# A nanobody against a Pseudomonas PAAR protein

The target is a Zn-binding Pro-Ala-Ala-Arg (PAAR) domain-containing protein from Pseudomonas.

Target sequence: MTYVVREGDSTTTGGVVLSASGSHMWEDRRLARMGDPVWCELCAQVGFIAQGNPTFIDELVAVATHGQAVRCGCADGTHHLIASQDQLQADMEATIDIPKDMAEKARKRAKHMTRARRKSHEPLA

Starting nanobody, numbered sequentially along the chain: EVQLVESGGGLVQAGGSLRLSCVASGIILEDYEIAWYRQPPGNERDWVATIVGDVTFYADSVKGRFTVSRDNAKNTLYLQMNSLEPEDTATYYCWDNDNKIWGQGTLVTVSS

Computed backbone of the complex, before any changes:
């Protein structure tokens, strides 16, 4: 599925997209992109969107689509995004990954975004 | 050197309330992912709550009863525990998930 993921969308571990960096909104929620922070309910940690769809690029960063992976404290393959809308789509199914050697930098950026979130959003859950 | 020091534990009757404190040194709590965990006697540590910036998360078992807050001027994290039950009896720990540092713990005993 190529449905675009947005800020506030749920995940397969009971988590949520905490903040989204996209330059556009769809139905009042900002588009999520690679590296954006995600809460993981299963391991109780802030993770990040580890994949994006390269057929939808927003200001040089791939937008995240349904089923793409989140990296958190759980084993690889455990945590995936769930899109809440079925209208805005990427052109085709395609996936790129944040390289493992960039994961530490991506995690630090995601935590920084989470701290900054407080000024623009309602409390989650 | 990063240090976390918990305090405020004690004996309380079921239905009562207690507020725990976690004082940090060597870090500014506002900038880090900080959590409360608890270890019931003879059991593993269980996650209780997490705060990142001003965003908070709670385990299902404590939602609606426990509240995390932070006093930035005192660099102190709080856990307000209301409607306490005997199952809440545990040693409570503050955890810095960024630096991987535990506090020493503070014991909470809830009597019926």
């Amino acid at each position: 599925m190529t449905y675009v993921v947005r800020e506030g969308d749920s995940t397969t571990t009971g988590g949520v997209v905490l903040s989204a960096s996209g330059s556009h909104m769809w139905e009042d929620r900002r588009l999520a992109r690679m590296g954006d922070p995600v809460w993981c309910e299963l391991c109780a940690q802030v993770g990040f969107i580890a994949q994006g769809n390269p057929t939808f690029i927003d200001e040089l960063v791939a937008v995240a689509t349904h089923g793409q992976a989140v990296r958190c404290g759980c084993a690889d393959g455990t945590h995936h995004l769930i899109a809440s809308q079925d209208q805005l789509q990427a052109d085709m199914e395609a996936t790129i990954d944040i390289p493992k050697d960039m994961a530490e930098k991506a995690r630090k950026r995601a935590k920084h975004m989470t701290r900054a979130r407080r000024k623009s959003h309602e409390p989650l859950a | 050197e990063v240090q976390l020091v918990e305090s405020g534990g004690g004996l309380v009757q079921a239905g009562g309330s207690l507020r725990l404190s976690c004082v940090a040194s060597g870090i500014i709590l506002e900038d880090y992912e900080i959590a409360w965990y608890r270890q019931p006697p003879g059991n593993e540590r269980d996650w209780v709550a997490t705060i990142v910036g001003d965003v908070t998360f709670y385990a299902d078992s404590v939602k609606g009863r426990f509240t995390v807050s932070r006093d930035n001027a005192k660099n102190t994290l709080y856990l307000q525990m209301n409607s306490l039950e005997p199952e809440d009896t545990a040693t409570y720990y503050c955890w810095d998930n960024d630096n991987k540092i535990w506090g020493q713990g503070t014991l909470v005993t809830v009597s019926s």

All structures and effects on binding described here are computed predictions, with no laboratory measurement behind them.

## CDR2 and the surface around W39 and T114

What's the likely effect of V55E, in the binder's CDR2? Likely a large loss in binding. V55 only grazes the target's T114 and R117, and a glutamate might seem a natural partner for that arginine. Yet the variant cannot be placed reliably on the target, so a nearby opposite charge is evidently no guarantee. The starting design remains the running best.

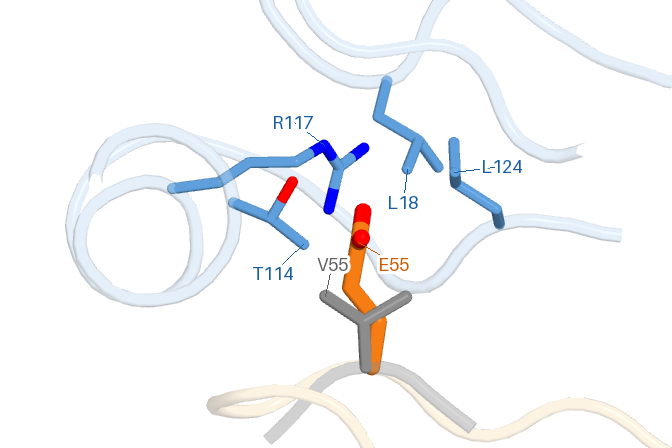
V55E laid onto the earlier pose, with the old side chain gray, the new one orange and the target's L18, T114, R117 and L124 blue. The close-ups each come from a single predicted structure, whose polar contacts are dashed; a bond that most other predictions lack is treated as absent in the text.

Will F57P, also in CDR2, let the binder engage the target more strongly? No, less strongly, by prediction. F57 rests against the target's L18 and W39, a hydrophobic pair well suited to an aromatic ring. With proline, no dependable pose emerges, perhaps because its small ring cannot cover that surface. The binder keeps F57.

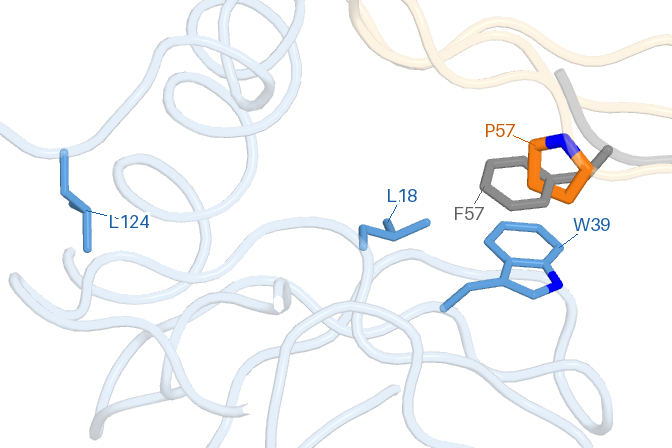
F57P with the target's L18, W39 and L124.

What's the binding verdict on F57D? Very unfavorable: much weaker predicted binding. Aspartate offers a short, charged side chain where phenylalanine meets the target's L18 and W39, and the complex becomes uncertain. Giving up nonpolar contact and pulling a charge away from water could both be costly. The change is dropped.

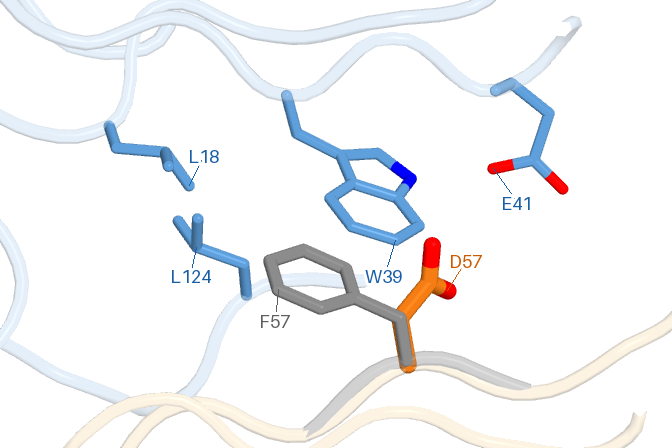
F57D laid onto the earlier pose, with the target's L18, W39, E41 and L124.

What's the likely effect of T50Y, at the start of CDR2? Likely a steep loss in binding. The binder's small T50 already sits against the target's W39. Tyrosine could in principle stack with tryptophan, but the variant finds no convincing fit, which suggests there is too little room for a ring. T50 stays.

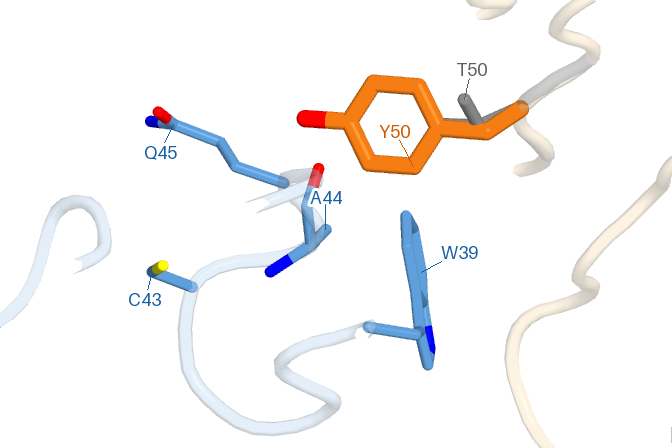
T50Y laid onto the earlier pose, with the target's W39, C43, A44 and Q45.

Will G53N, in the middle of CDR2, let the binder engage the target more strongly? Yes, far more strongly, according to the prediction. G53 has no side chain and just brushes the target's R115. N53 forms hydrogen bonds to the target backbone at K111, H112 and T114, where a helix gives way to a loop. Helix ends often expose backbone groups, and an asparagine amide seems well matched to them.

The pose also shifts. The binder's V52 gains contact with the target's K111 and its V55 with R115, while its D54 no longer leans on R118. This variant becomes the running best.

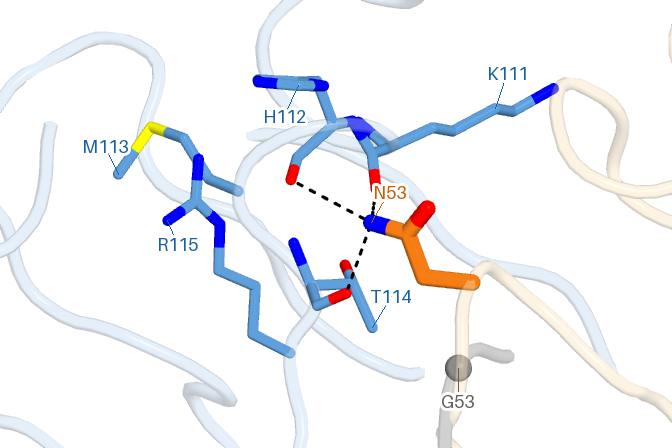
G53N with the target's K111, H112, M113, T114 and R115.

What's the binding verdict on V52I, next door in CDR2? Strongly unfavorable: binding is expected to be much weaker. V52 nestles among the target's V46, K111 and T114. Isoleucine adds just one carbon, yet the model can no longer settle on a pose, hinting at a very snug site. V52 is retained.

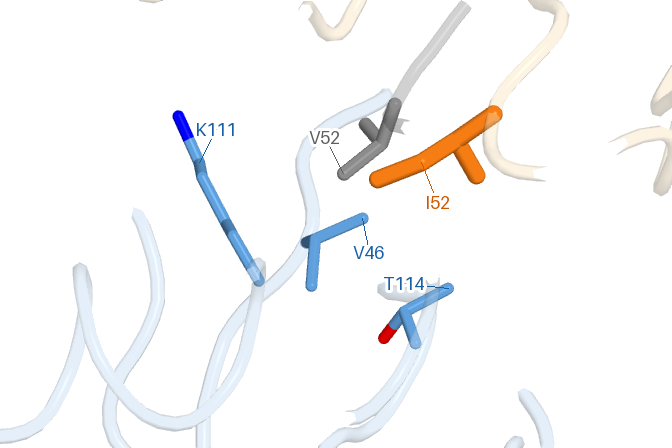
V52I with the target's V46, K111 and T114.

## The CDR loops around Q45, V46 and A116

What's the likely effect of I34M, in the binder's CDR1? Likely a gain in binding. Neither isoleucine nor methionine makes lasting contact with the target, so the differences appear elsewhere. The binder's T50 gains a hydrogen bond to the backbone of the target's A44, and its D54 now touches the target's A116 and bonds to that backbone too. Methionine may adjust the nanobody's internal packing and so reposition CDR2. I34M joins G53N in the running best.

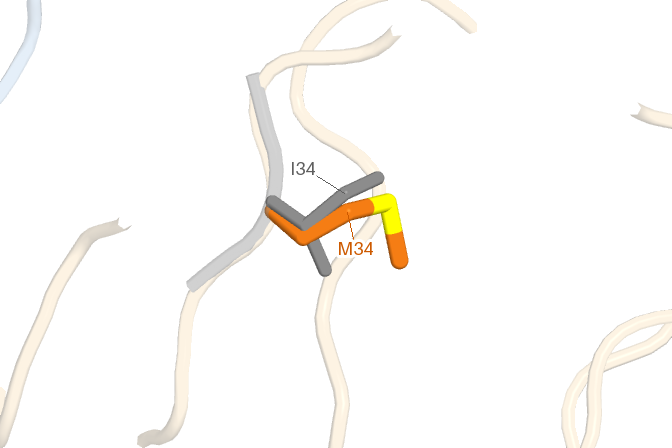
I34M, with no target residue close enough to be drawn.

Will V52I let the binder engage the target more strongly now that M34 is present? No, it is predicted to bind far less strongly. I52 meets the same target residues as valine does: V46, K111 and T114. However, the binder's E33 loses contact with the target's Q45, and T50 loses its bond to the A44 backbone. The extra bulk may nudge these neighbors off the target's strand. The change is set aside.

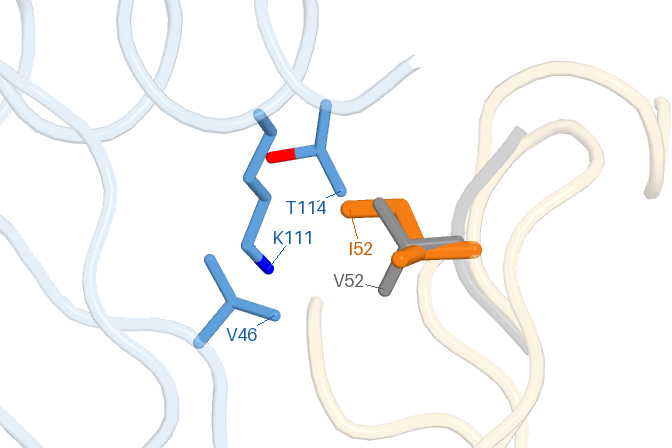
V52I in the design carrying M34, with the target's V46, K111 and T114.

What's the binding verdict on N97Q, in CDR3? Indifferent: no real change is predicted. N97 hydrogen-bonds to the target's Q45, whereas the longer glutamine simply lies against it. The binder's E33 gains contact with the target's V46, but V52 loses its own, and the bond from T50 to the A44 backbone disappears. These exchanges seem to roughly cancel, and the running best keeps N97.

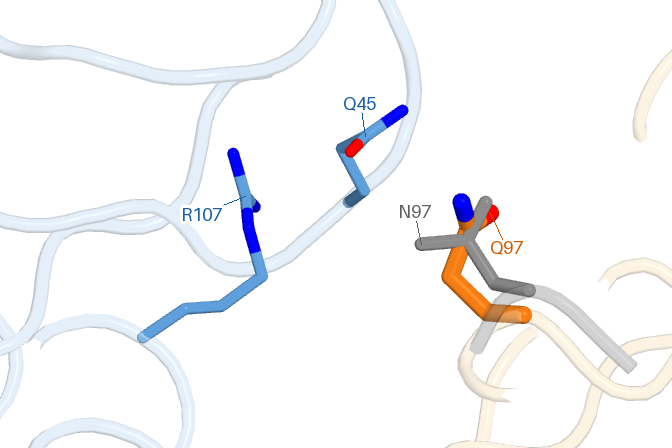
N97Q with the target's Q45 and R107.

What's the likely effect of F57A, back in CDR2? Likely a large loss in binding. In the running best, F57 spans the target's V46 as well as L18 and W39. Alanine is nonpolar but offers only a methyl group, and the binder's placement becomes unreliable. The patch probably needs broad coverage, so F57 remains.

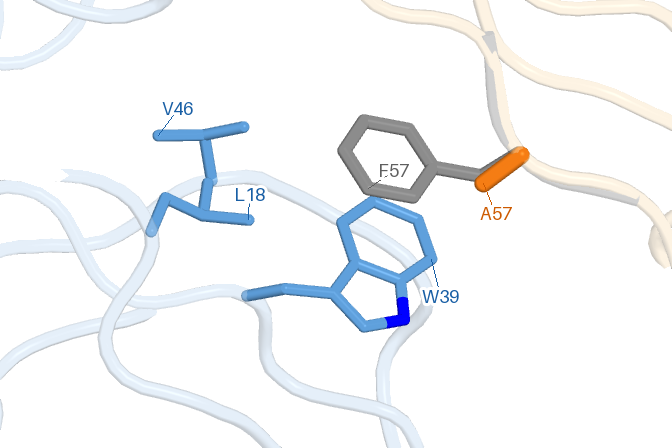
F57A laid onto the earlier pose, with the target's L18, W39 and V46.

Will V52F let the binder engage the target more strongly? No, far less strongly in the model. Phenylalanine brings a rigid ring to the spot valine fills among the target's V46, K111 and T114, and no trustworthy complex results. As with isoleucine, crowding is a plausible cause. The binder keeps V52.

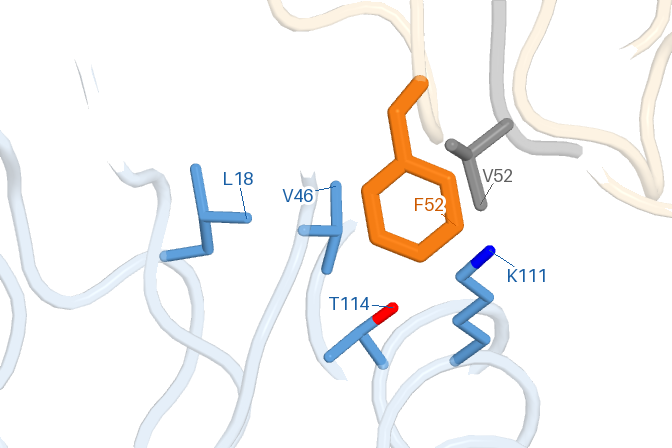
V52F with the target's L18, V46, K111 and T114.

What's the binding verdict on D54L, near the tip of CDR2? Very unfavorable: much weaker computed binding. D54 touches the target's A116 and hydrogen-bonds to its backbone. Leucine is similarly branched, but its side chain cannot form hydrogen bonds, and the variant has no well-defined pose. The polar contact probably matters more here than extra hydrophobic surface, and D54 stays.

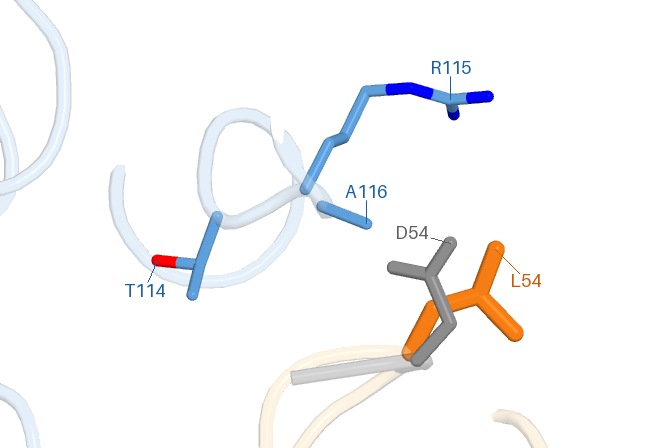
D54L laid onto the earlier pose, with the target's T114, R115 and A116.

## The helix bearing R107 and K111

What's the likely effect of Y32D, in CDR1? Likely a gain in binding. Y32 has no consistent target contact, while D32 lightly touches the target's K111. The backbone of the neighboring binder residue, D31, gains a hydrogen bond to K111, although V52 loses contact with the target's V46. D32 forms no salt bridge, so the benefit may come from a subtly reshaped loop or from general attraction to this basic helix. The running best now carries Y32D+I34M+G53N.

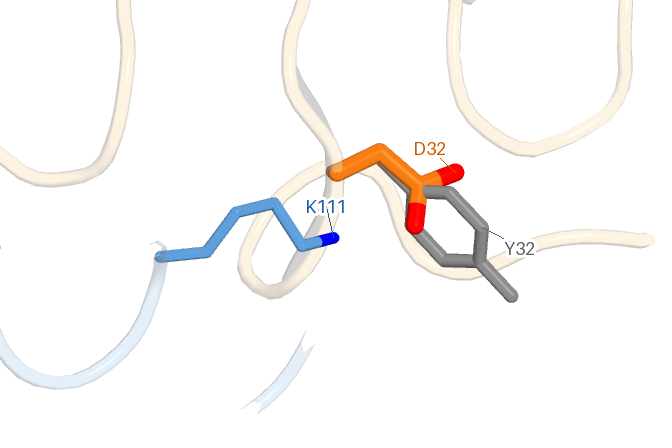
Y32D with the target's K111.

Will V52I let the binder engage the target more strongly with D32 in place? No, the prediction is again for far weaker binding. Valine and isoleucine both contact the target's K111 and T114, but with isoleucine the binder's E33 once more parts from the target's Q45. That one difference hardly explains so large a drop, though it fits the idea of a cramped site. V52 is kept.

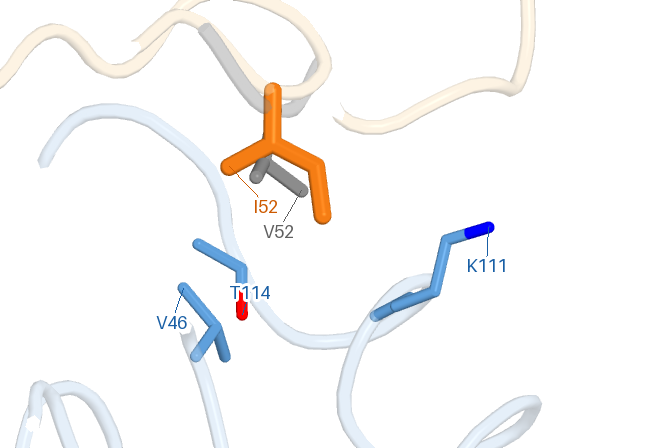
V52I in the design carrying D32, with the target's V46, K111 and T114.

What's the binding verdict on D98Y, in CDR3? Strongly unfavorable: much weaker predicted binding. D98 forms salt bridges with the target's R107 and K111 and sits close against K111. The neutral tyrosine gives these up, instead touching and hydrogen-bonding to the target's K108. The binder also loses the bond from D31 to K111 and the contacts of E33 and N97 with Q45. D98 appears to steady a wider network, and it stays.

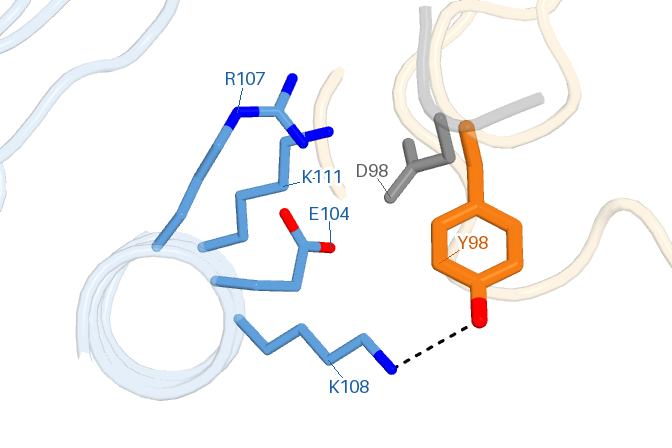
D98Y with the target's E104, R107, K108 and K111.

What's the likely effect of D98E? Likely a loss in binding, though a smaller one than with tyrosine. Glutamate preserves the salt bridges to the target's R107 and K111, but loses the close packing against K111. The binder's D31 also loses its backbone bond to that lysine, while V52 regains contact with the target's V46. Charge thus seems to be only part of the requirement, with aspartate's shorter reach fitting better. The change is not adopted.

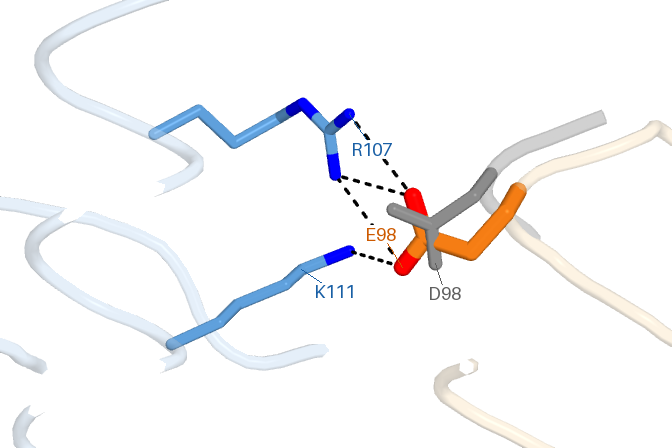
D98E with the target's R107 and K111.

## V46 and its neighbors

Will F57I let the binder engage the target more strongly? No, it is expected to bind far less strongly. Isoleucine is a sizable hydrophobic residue, yet putting it where F57 covers the target's L18, W39 and V46 leaves the pose in doubt. Together with proline, aspartate and alanine, this suggests that the site depends on the reach and flat face of the aromatic ring. F57 remains.

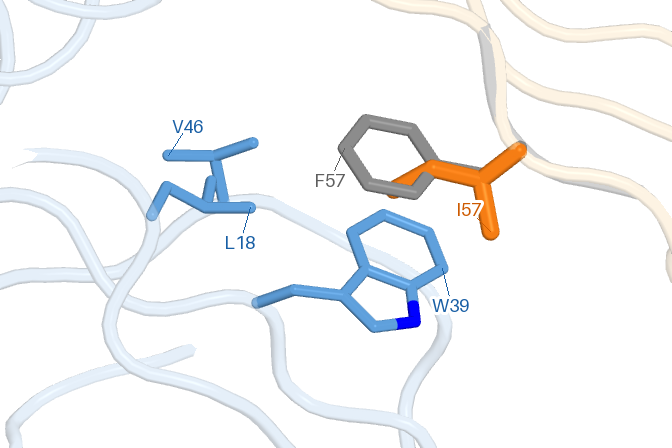
F57I laid onto the earlier pose, with the target's L18, W39 and V46.

What's the binding verdict on E33R, in CDR1? Very unfavorable: much weaker binding is predicted. E33 lies against the target's Q45 and hydrogen-bonds to the backbone of V46. With arginine, the model finds no credible arrangement. The longer side chain probably cannot reproduce that bond, and its positive charge may be repelled by the target's R107 and K111. E33 is retained.

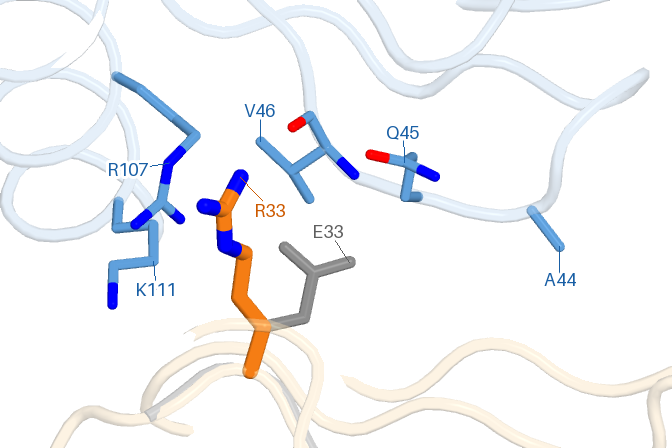
E33R laid onto the earlier pose, with the target's A44, Q45, V46, R107 and K111.

## What this target wants from a binder

The best design overall is Y32D+I34M+G53N. It has a confidently modelled interface and is predicted to bind far better than the starting nanobody.

Final sequence: EVQLVESGGGLVQAGGSLRLSCVASGIILEDDEMAWYRQPPGNERDWVATIVNDVTFYADSVKGRFTVSRDNAKNTLYLQMNSLEPEDTATYYCWDNDNKIWGQGTLVTVSS

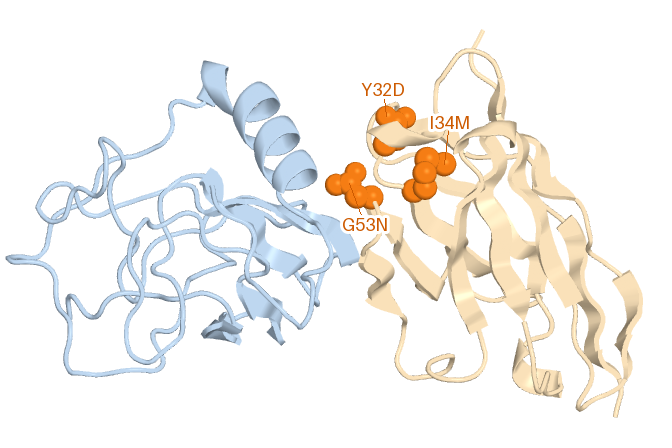
The whole final complex, with the target pale blue, the binder pale orange and the side chains that differ from the start as orange spheres.

On the target's hydrophobic patch of L18, W39 and V46, the predictions favor an aromatic ring at binder position 57. They favor compact side chains nearby: threonine at 50, against the target's W39 and A44, and valine at 52, against K111 and T114. The framework residue W47 also contacts the target's W39 and A44, though its importance is untested.

Along the target's exposed backbone, the predictions favor hydrogen-bonding side chains. The binder's N53, which brings the largest predicted gain, reaches K111 and T114, while D54 reaches A116 and E33 reaches V46. Facing the target's basic helix, they favor aspartate at 98 to pair with R107 and K111, and another at 32 on the edge of the interface. Methionine at 34 appears to help indirectly, and position 97 accepts either asparagine or glutamine beside the target's Q45.

The predictions argue against added bulk at binder positions 50 and 52, loss of the ring at 57, leucine at 54, glutamate at 55, arginine at 33, and a longer or uncharged side chain at 98. Overall, they favor a binder that covers the hydrophobic patch without crowding it, bonds to the exposed backbone and presents well-placed negative charge to the helix.